Scientist: The target is the laminin G-like domain of human collagen alpha-1(XXI): GFDILLGLDVNKKVKKRIQLSPKKIKGYEVTSKVDLSELTSNVFPEGLPPSYVFVSTQRFKVKKIWDLWRILTIDGRPQIAVTLNGVDKILLFTTTSVINGSQVVTFANPQVKTLFDEGWHQIRLLVTEQDVTLYIDDQQIENKPLHPVLGILINGQTQIGKYSGKEETVQFDVQKLRIYCDP

The starting minibinder is: SEELREKRKKVRKELIKIRDRYRKGEDLNDLIRETVRELFKVLSAQERDELILEAKKYASQGDLEKFFSYTIEFVRRLI

Structure prediction before any mutation:
Amino acid sequence: GFDILLGLDVNKKVKKRIQLSPKKIKGYEVTSKVDLSELTSNVFPEGLPPSYVFVSTQRFKVKKIWDLWRILTIDGRPQIAVTLNGVDKILLFTTTSVINGSQVVTFANPQVKTLFDEGWHQIRLLVTEQDVTLYIDDQQIENKPLHPVLGILINGQTQIGKYSGKEETVQFDVQKLRIYCDP
Amino acid sequence: SEELREKRKKVRKELIKIRDRYRKGEDLNDLIRETVRELFKVLSAQERDELILEAKKYASQGDLEKFFSYTIEFVRRLI
């Protein structure tokens, strides 16, 4: 698996830590003053296959629309994005589409609102060639179809914790942000 | 290497079969997924970037014959 936090040097860029015990750091307190961006070719030098699992553990108070994780084209358009819409309390998954260029999957099940209670939650997105399944805190919430996915271009940036459509960093806490590509 | 060259030859043969199945009217979504799967067996990330930039315009224009034919030719050039 890939550790996106390591790939973006979060341990060097984020000074504030969240610690549960003397021997274990639980996570990072990300402030609006940091820039968590890196060239996708540095983070994912082999790109991403059509099938993968995204796993994150975070808490946040943000009421606006923001991207927990995104992979941009060189001209700044999202190819992949996990978006937390704090206005409607829903989750959006953006990925590529061979026919349409991109596609957006909306997870609006009432259970998704739990993500916005300011507590720690795990998000897992199981992305296959045919569909994407959302799990929150180990409960399967919803499975939705995907149109055929073409790979991502690695010539842009990979970012975490950004307001959607903007380069401004969101204040949030993160413990885990990983991709698993192995079968 | 000789192993990669033989793998590319096998992938090209599969892509030709996929294009033939497209011409016979098989389900487009399945054929595109099979094409992508085959390409990932033999293309590096840089090769995929090059392919994606060109091939997606054929697919977005609805010219799937050109899309499939381009993937075949792309792999052939690497052999």
């Amino acid at each position: 698996g890939f550790d996106i936090l390591l790939g973006l040097d979060v341990n060097k860029k984020v000074k504030k830590r969240i610690q549960l015990s003397p021997k274990k750091i639980k996570g990072y307190e990300v402030t609006s003053k940091v820039d968590l961006s890196e060239l996708t070719s540095n983070v994912f030098p082999e790109g991403l296959p059509p099938s993968y699992v995204f796993v994150s553990t975070q808490r946040f108070k943000v009421k606006k629309i923001w991207d927990l994780w995104r992979i941009l084209t060189i001209d700044g358009r999202p190819q992949i994005a996990v978006t937390l819409n704090g206005v409607d309390k829903i989750l959006l998954f953006t990925t590529t589409s061979v026919i349409n260029g991109s596609q957006v999957v909306t997870f609006a099940n009432p259970q998704v609102k739990t993500l916005f209670d300011e507590g720690w939650h795990q998000i897992r997105l199981l992305v296959t060639e045919q569909d994407v399944t959302l799990y929150i805190d180990d409960q399967q919430i919803e499975n939705k179809p995907l149109h055929p996915v073409l790979g991502i271009l690695i010539n842009g940036q990979t970012q975490i914790g950004k307001y959607s459509g903007k380069e401004e960093t969101v204040q949030f806490d993160v413990q885990k942000l990983r991709i698993y590509c192995d079968p | 290497s000789e192993e990669l060259r033989e793998k590319r030859k096998k992938v090209r043969k599969e892509l030709i079969k996929i294009r033939d199945r497209y011409r016979k009217g098989e389900d487009l979504n399945d054929l595109i997924r099979e094409t992508v799967r085959e390409l990932f067996k033999v293309l590096s990330a840089q090769e995929r970037d090059e392919l994606i930039l060109e091939a997606k315009k054929y697919a977005s224009q609805g010219d799937l014959e050109k899309f499939f034919s381009y993937t075949i030719e792309f792999v052939r050039r690497l052999i």

All structures and outcomes here are computed predictions, not measurements.

What does the first trial, L28A+F40H+L64F, do to the binder?

Colleague: Binder F40 rests against target loop residues L48, P49 and P50, while L28 and L64 graze target I99. The modelled interface deteriorates sharply, so the starting design remains the parent. H40 keeps only target P50, and A28 and F64 make no lasting contact. Reduced nonpolar contact may contribute, but no replacement is isolated.

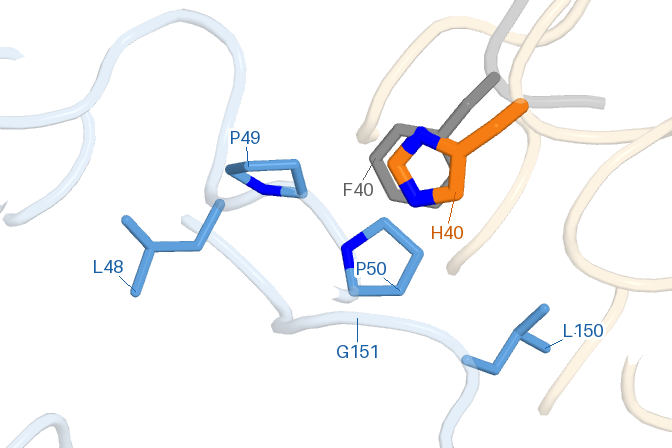
F40H near target L48, P49 and P50, with the old side chain gray, the new orange and the target blue. Dashes in these pictures mark polar contacts in a single prediction; only those that persist from model to model count as bonds in the text.

Scientist: And I52H+S60D?

Colleague: I52, on binder helix 3, lies against target L150, G151 and L153; S60 brushes target V98 and I99. Predicted binding is much weaker. H52 loses target G151, and its polar ring may suit this hydrophobic patch poorly.

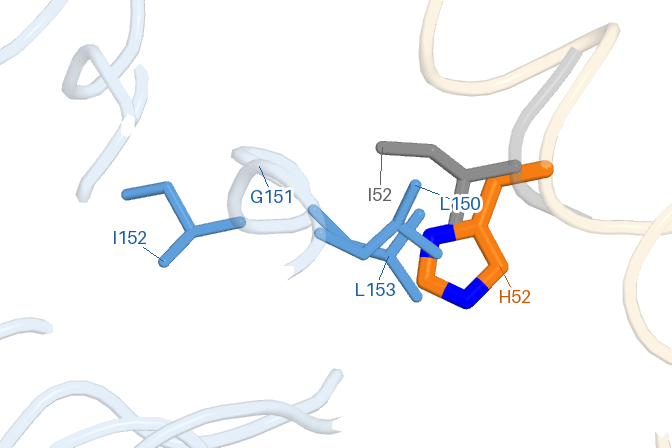
I52H beside target L150 through L153.

Scientist: What about R48K+I52W?

Colleague: R48 hydrogen-bonds to the target's E46 backbone, and I52 occupies that hydrophobic patch. The modelled interface deteriorates. K48 loses the bond, while W52 bonds to target L150's backbone but leaves G151. Shorter reach or excess bulk could be responsible.

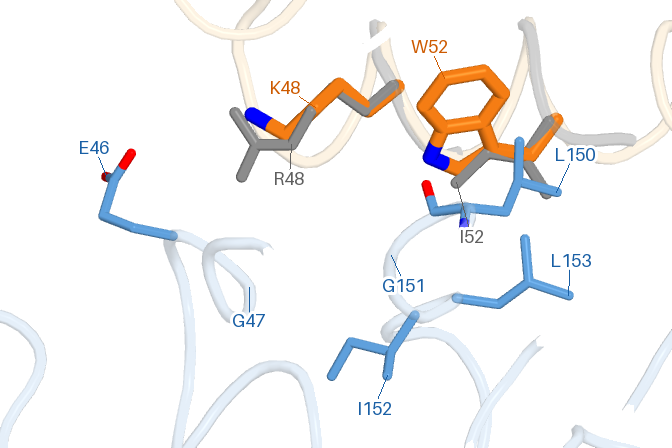
R48K+I52W near target E46, L150 and L153.

Scientist: How does F40H+L51V+K56Q fare?

Colleague: F40 covers target L48 through P50, L51 has no lasting contact, and K56 skims target L150. The design is predicted to bind more weakly. Q56 bonds to the target backbone at S97 and G101, but H40 retains only P50 and binder D49 loses a backbone bond, perhaps outweighing the gains.

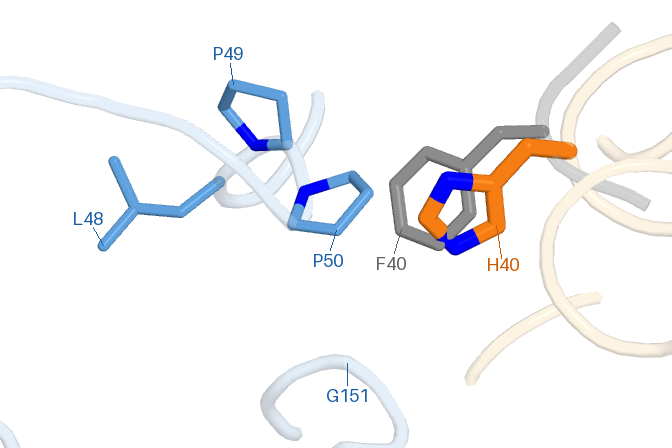
F40H beside target L48, P49, P50 and G151.

Scientist: And F40I+D49M?

Colleague: Besides F40 on the proline loop, this changes D49, which touches target L153 and bonds to the I154 backbone. The modelled interface worsens. I40 reaches only target P50. M49 touches target L153 and N155 without the bond, so either loss could matter.

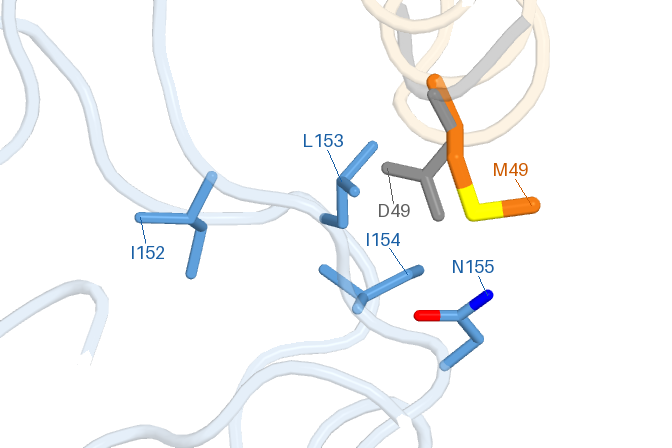
D49M near target L153, I154 and N155.

Scientist: What happens with N29S+T35Q+S60L?

Colleague: N29 touches target P148, T35 has no regular partner, and S60 brushes target V98 and I99. Predicted binding weakens greatly. The binder cannot be placed reliably, so contacts offer no explanation.

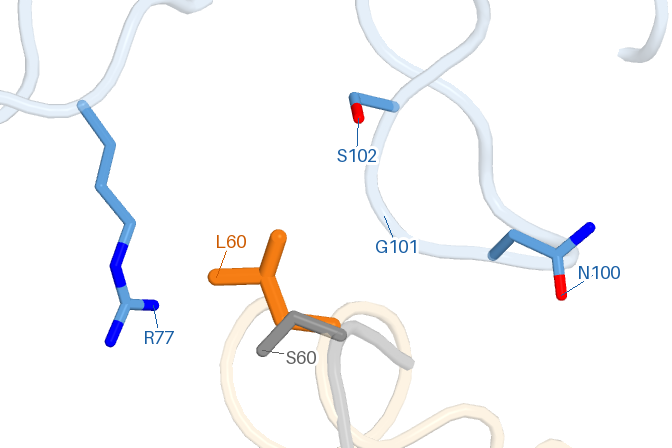
S60L near target R77, N100, G101 and S102, with the old binder overlaid on the new pose.

Scientist: What does F40L+A45Y do?

Colleague: F40 spans target L48 through P50, and A45 sits against target E46. The design is predicted to bind far more weakly. L40 keeps only target P50. Y45 bonds to the target's I154 backbone, but binder D49 loses that bond, and binder I52 and L53 leave target L153. The bulky tyrosine may displace helix 3.

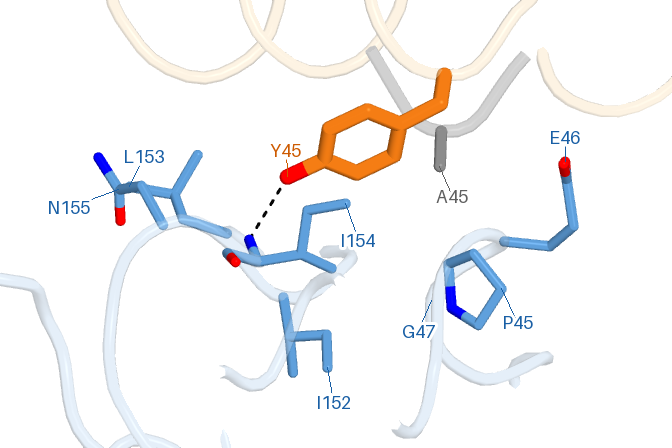
A45Y near target E46, L153 and I154.

Scientist: And N29F+R33I+D49L?

Colleague: N29 and R33 share target P148. R33 also touches target Q130 and bonds to the E129 and L146 backbones, as D49 does to target I154. The modelled interface deteriorates severely. The pose is uncertain, but these nonpolar side chains cannot supply such hydrogen bonds, a plausible cost.

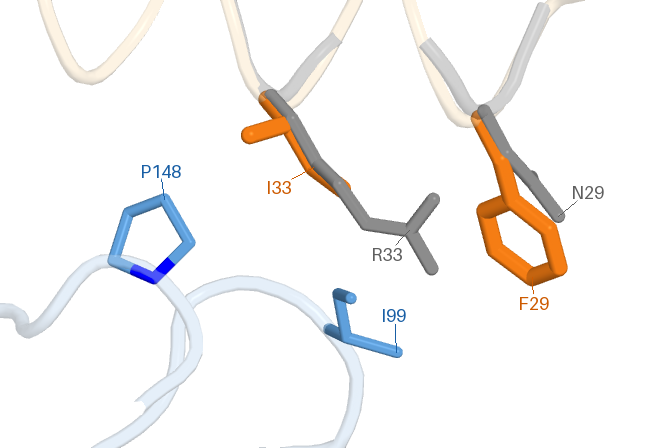
N29F+R33I near target I99 and P148, with the old binder overlaid on the new pose.

Scientist: How about V11A+F40H?

Colleague: V11, on helix 1, has no regular target partner, and F40 covers target L48 through P50. Predicted binding is weaker. H40 holds both target prolines but loses L48. That loss may matter, or the smaller A11 may loosen the binder's own fold.

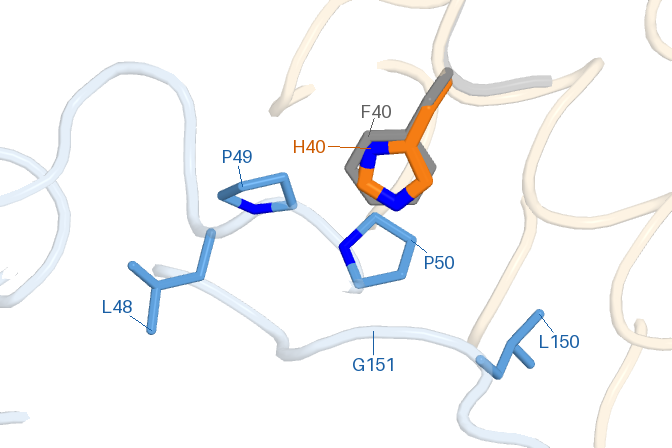
F40H beside target L48, P49, P50 and L150.

Scientist: What comes of I16K+N29S+D49N?

Colleague: I16 is outside the interface, N29 meets target P148, and D49 engages target L153 and I154. The modelled interface deteriorates. S29 and N49 preserve those contacts, though binder I32 loses target I99 and binder F40 loses target P49. The cost may be indirect.

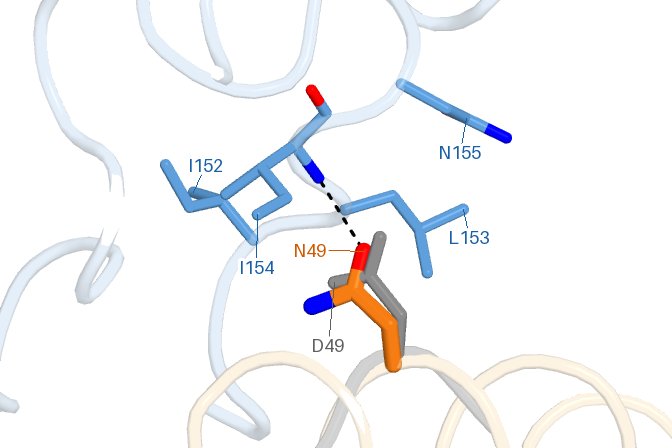
D49N near target L153, I154 and N155.

Scientist: And N29A+L64F+S69D?

Colleague: N29 lies against target P148, L64 grazes target I99, and S69 has no lasting contact. The modelled interface improves, and this design becomes the parent. A29 still meets target P148, F64 skims target V98 and I99, and D69 finds no partner. Binder F67 gains target L150, and binder R37 settles against its salt-bridge partner, target E129. A closer overall fit may explain it, though no single replacement can take credit.

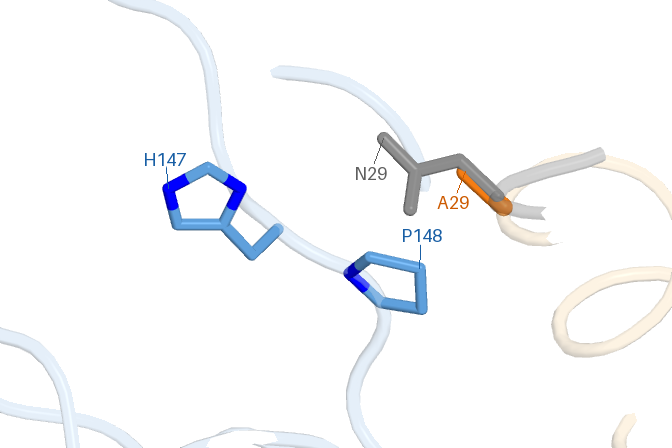
N29A beside target H147 and P148.

Scientist: What does A29N+F40Y+Q61E do to this parent?

Colleague: A29 touches target P148, F40 covers the proline loop, and Q61 is outside the interface. Predicted binding is essentially unchanged, so the parent stays. N29 keeps target P148, and Y40 retains the loop contacts while bonding to target L48's backbone. The recent gains at binder R37 and F67 disappear, possibly cancelling that benefit.

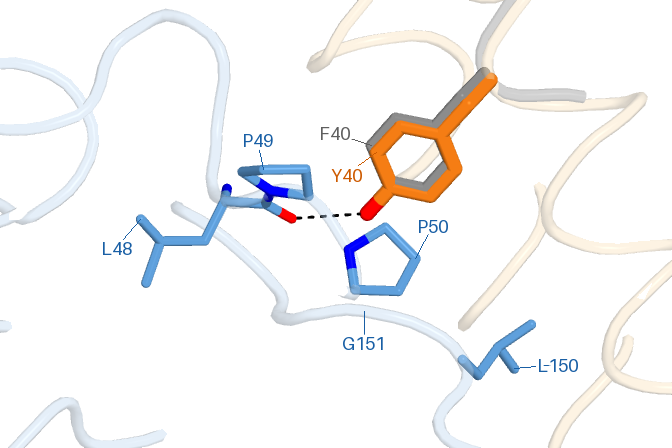
F40Y near target L48, P49 and P50.

Scientist: How does L39W+E50D fare?

Colleague: Neither L39, on helix 2, nor E50, on helix 3, consistently reaches the target. The design is predicted to bind slightly more tightly and becomes the parent. W39 reaches target L150, while D50 remains unengaged. Binder A45 gains target I154, and binder F67 loses target V98. The large indole ring plausibly extends the hydrophobic contact, although its effect is not isolated.

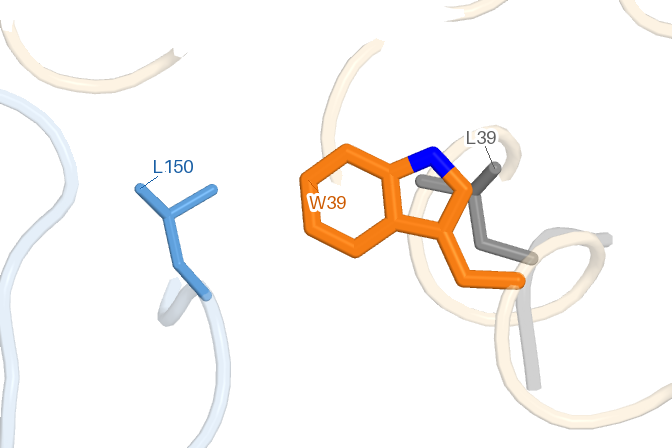
L39W beside target L150.

Scientist: And Y22F+F40Y+D49N?

Colleague: Y22 has no regular target partner, F40 covers target L48 through P50, and D49 engages target L153 and I154. The modelled interface probably deteriorates. Y40 bonds to target L48's backbone and N49 to target I154's, but each loses close packing against that partner. The hydrogen bonds may not make up for a looser fit.

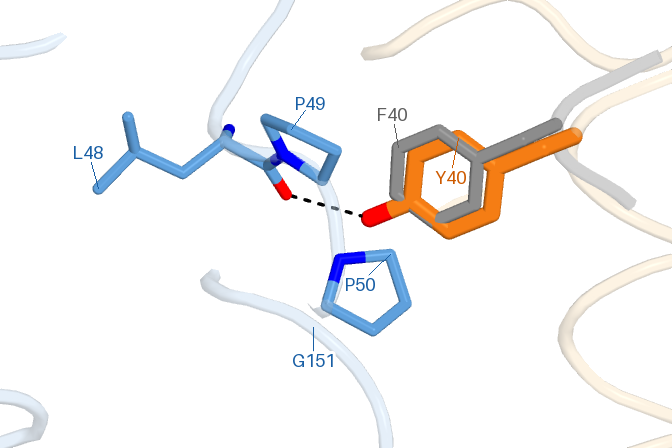
F40Y beside target L48, P49, P50 and G151.

Scientist: What about D49N+I52Y?

Colleague: D49 touches target L153 and bonds to I154, while I52 covers target L150, G151 and L153. Predicted binding weakens. N49 loses the bond, and Y52 bonds to target V98's backbone, keeping L150 but abandoning G151 and L153. Binder V36 and F67 also lose target L150, suggesting that the ring crowds this patch.

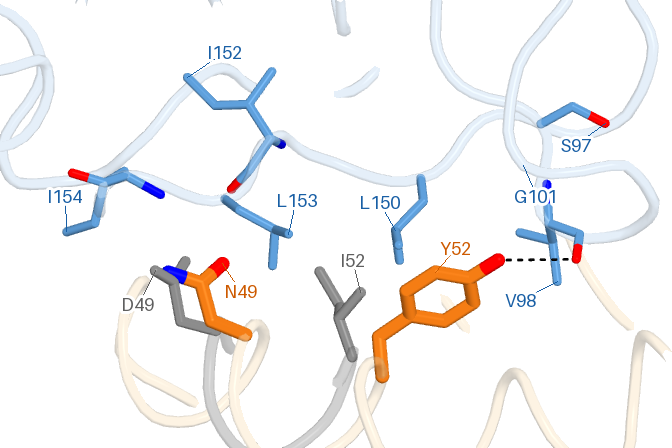
D49N+I52Y near target V98, L150, L153 and I154.

Scientist: What happens with A45R+F67L?

Colleague: A45 meets target E46 and I154, and F67 rests on target L150. The modelled interface deteriorates greatly. R45 adds a bond to target P45's backbone and L67 keeps target L150, but binder F40 loses target L48 and binder D49 fits less closely against target I154. As with tyrosine, bulk at position 45 may disturb neighbouring contacts.

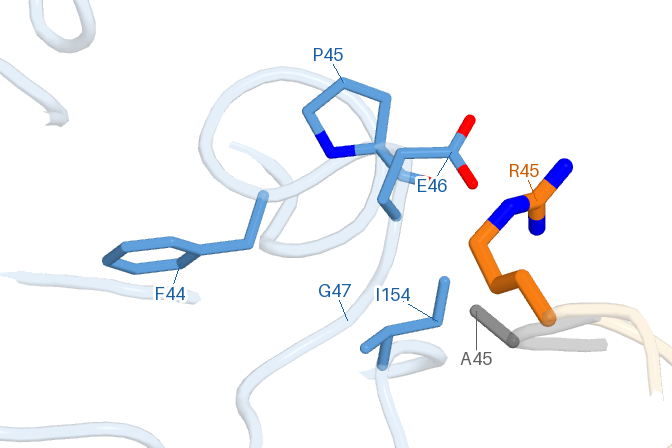
A45R near target P45, E46 and I154.

Scientist: And K10A+F40H+L53I?

Colleague: K10 is outside the interface, F40 covers target L48 through P50, and L53 touches target L153. This design is predicted to bind more tightly, and all three replacements carry forward. H40 holds both target prolines, I53 keeps target L153, and binder F64 settles onto target V98. The contacts do not clearly explain the gain. Earlier trials containing F40H lose ground, so its companions or the altered parent may make the difference.

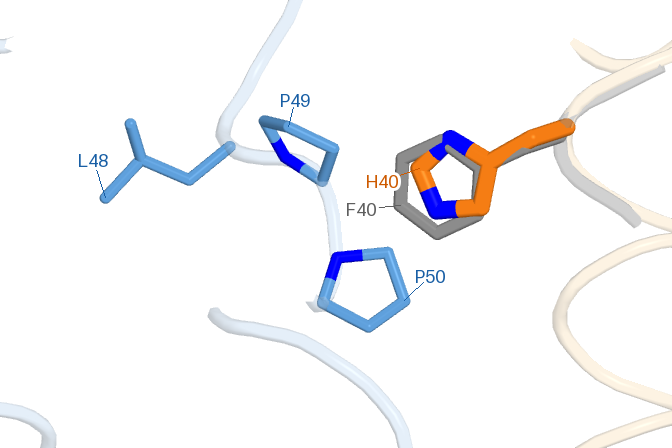
F40H beside target L48, P49 and P50.

Scientist: How about E6Q+V11A+T71S?

Colleague: None of these residues has a lasting target contact. Predicted binding holds about level, and the parent stays. The new side chains also remain unengaged, and contact shifts elsewhere seem to have little net effect.

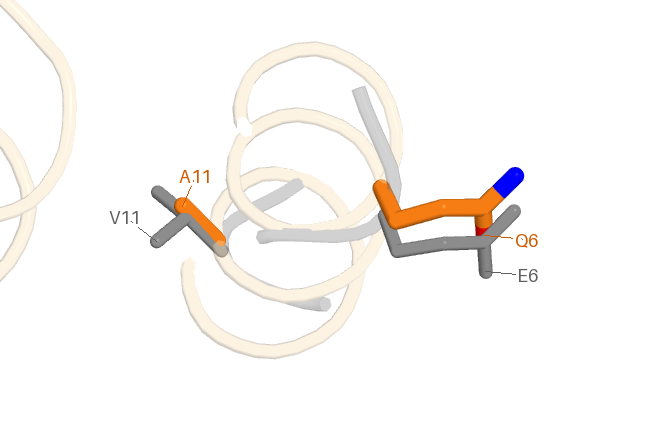
E6Q+V11A on the binder, with no target residue close enough to draw.

Scientist: Which design is best overall?

Colleague: The one carrying K10A+N29A+L39W+F40H+E50D+L53I+L64F+S69D. It has a confidently modelled interface and is predicted to bind far more tightly than the start. Its sequence is: SEELREKRKAVRKELIKIRDRYRKGEDLADLIRETVREWHKVLSAQERDDLIIEAKKYASQGDFEKFFDYTIEFVRRLI

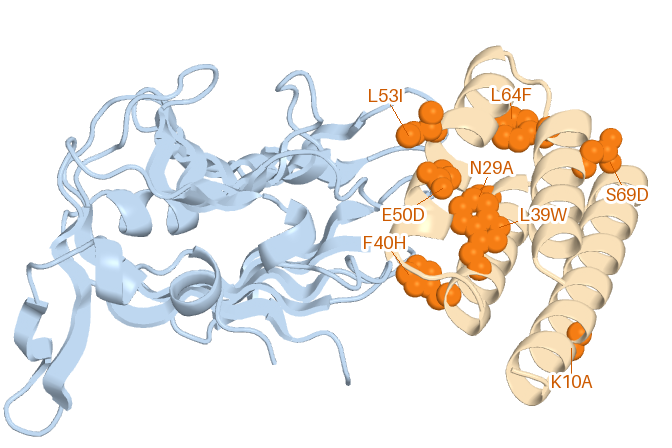
The whole final complex, with the target pale blue, the binder pale orange and side chains that differ from the start as orange spheres.

Scientist: What does this target want from a binder?

Colleague: The predictions favor helices that lay nonpolar side chains across its loops. Binder V36, W39, I52 and F67 gather around target L150, and binder I52 and I53 cover target L153. Binder I32 and F64 meet target V98, and alanine at binder position 29 suffices against target P148.

They also favor polar side chains that reach the loop backbones: binder R33 to target E129 and L146, binder R48 to target E46, and binder D49 to target I154 and N155. Binder R37 adds a salt bridge to target E129. Binder position 40 appears to suit a ring against target P49 and P50, with histidine and tyrosine depending on context.

The predictions disfavor aliphatic residues at binder position 40, bulk at 45, rings at 52, and giving up R33, R48 or D49. Every trial combines replacements, so these preferences remain inferences.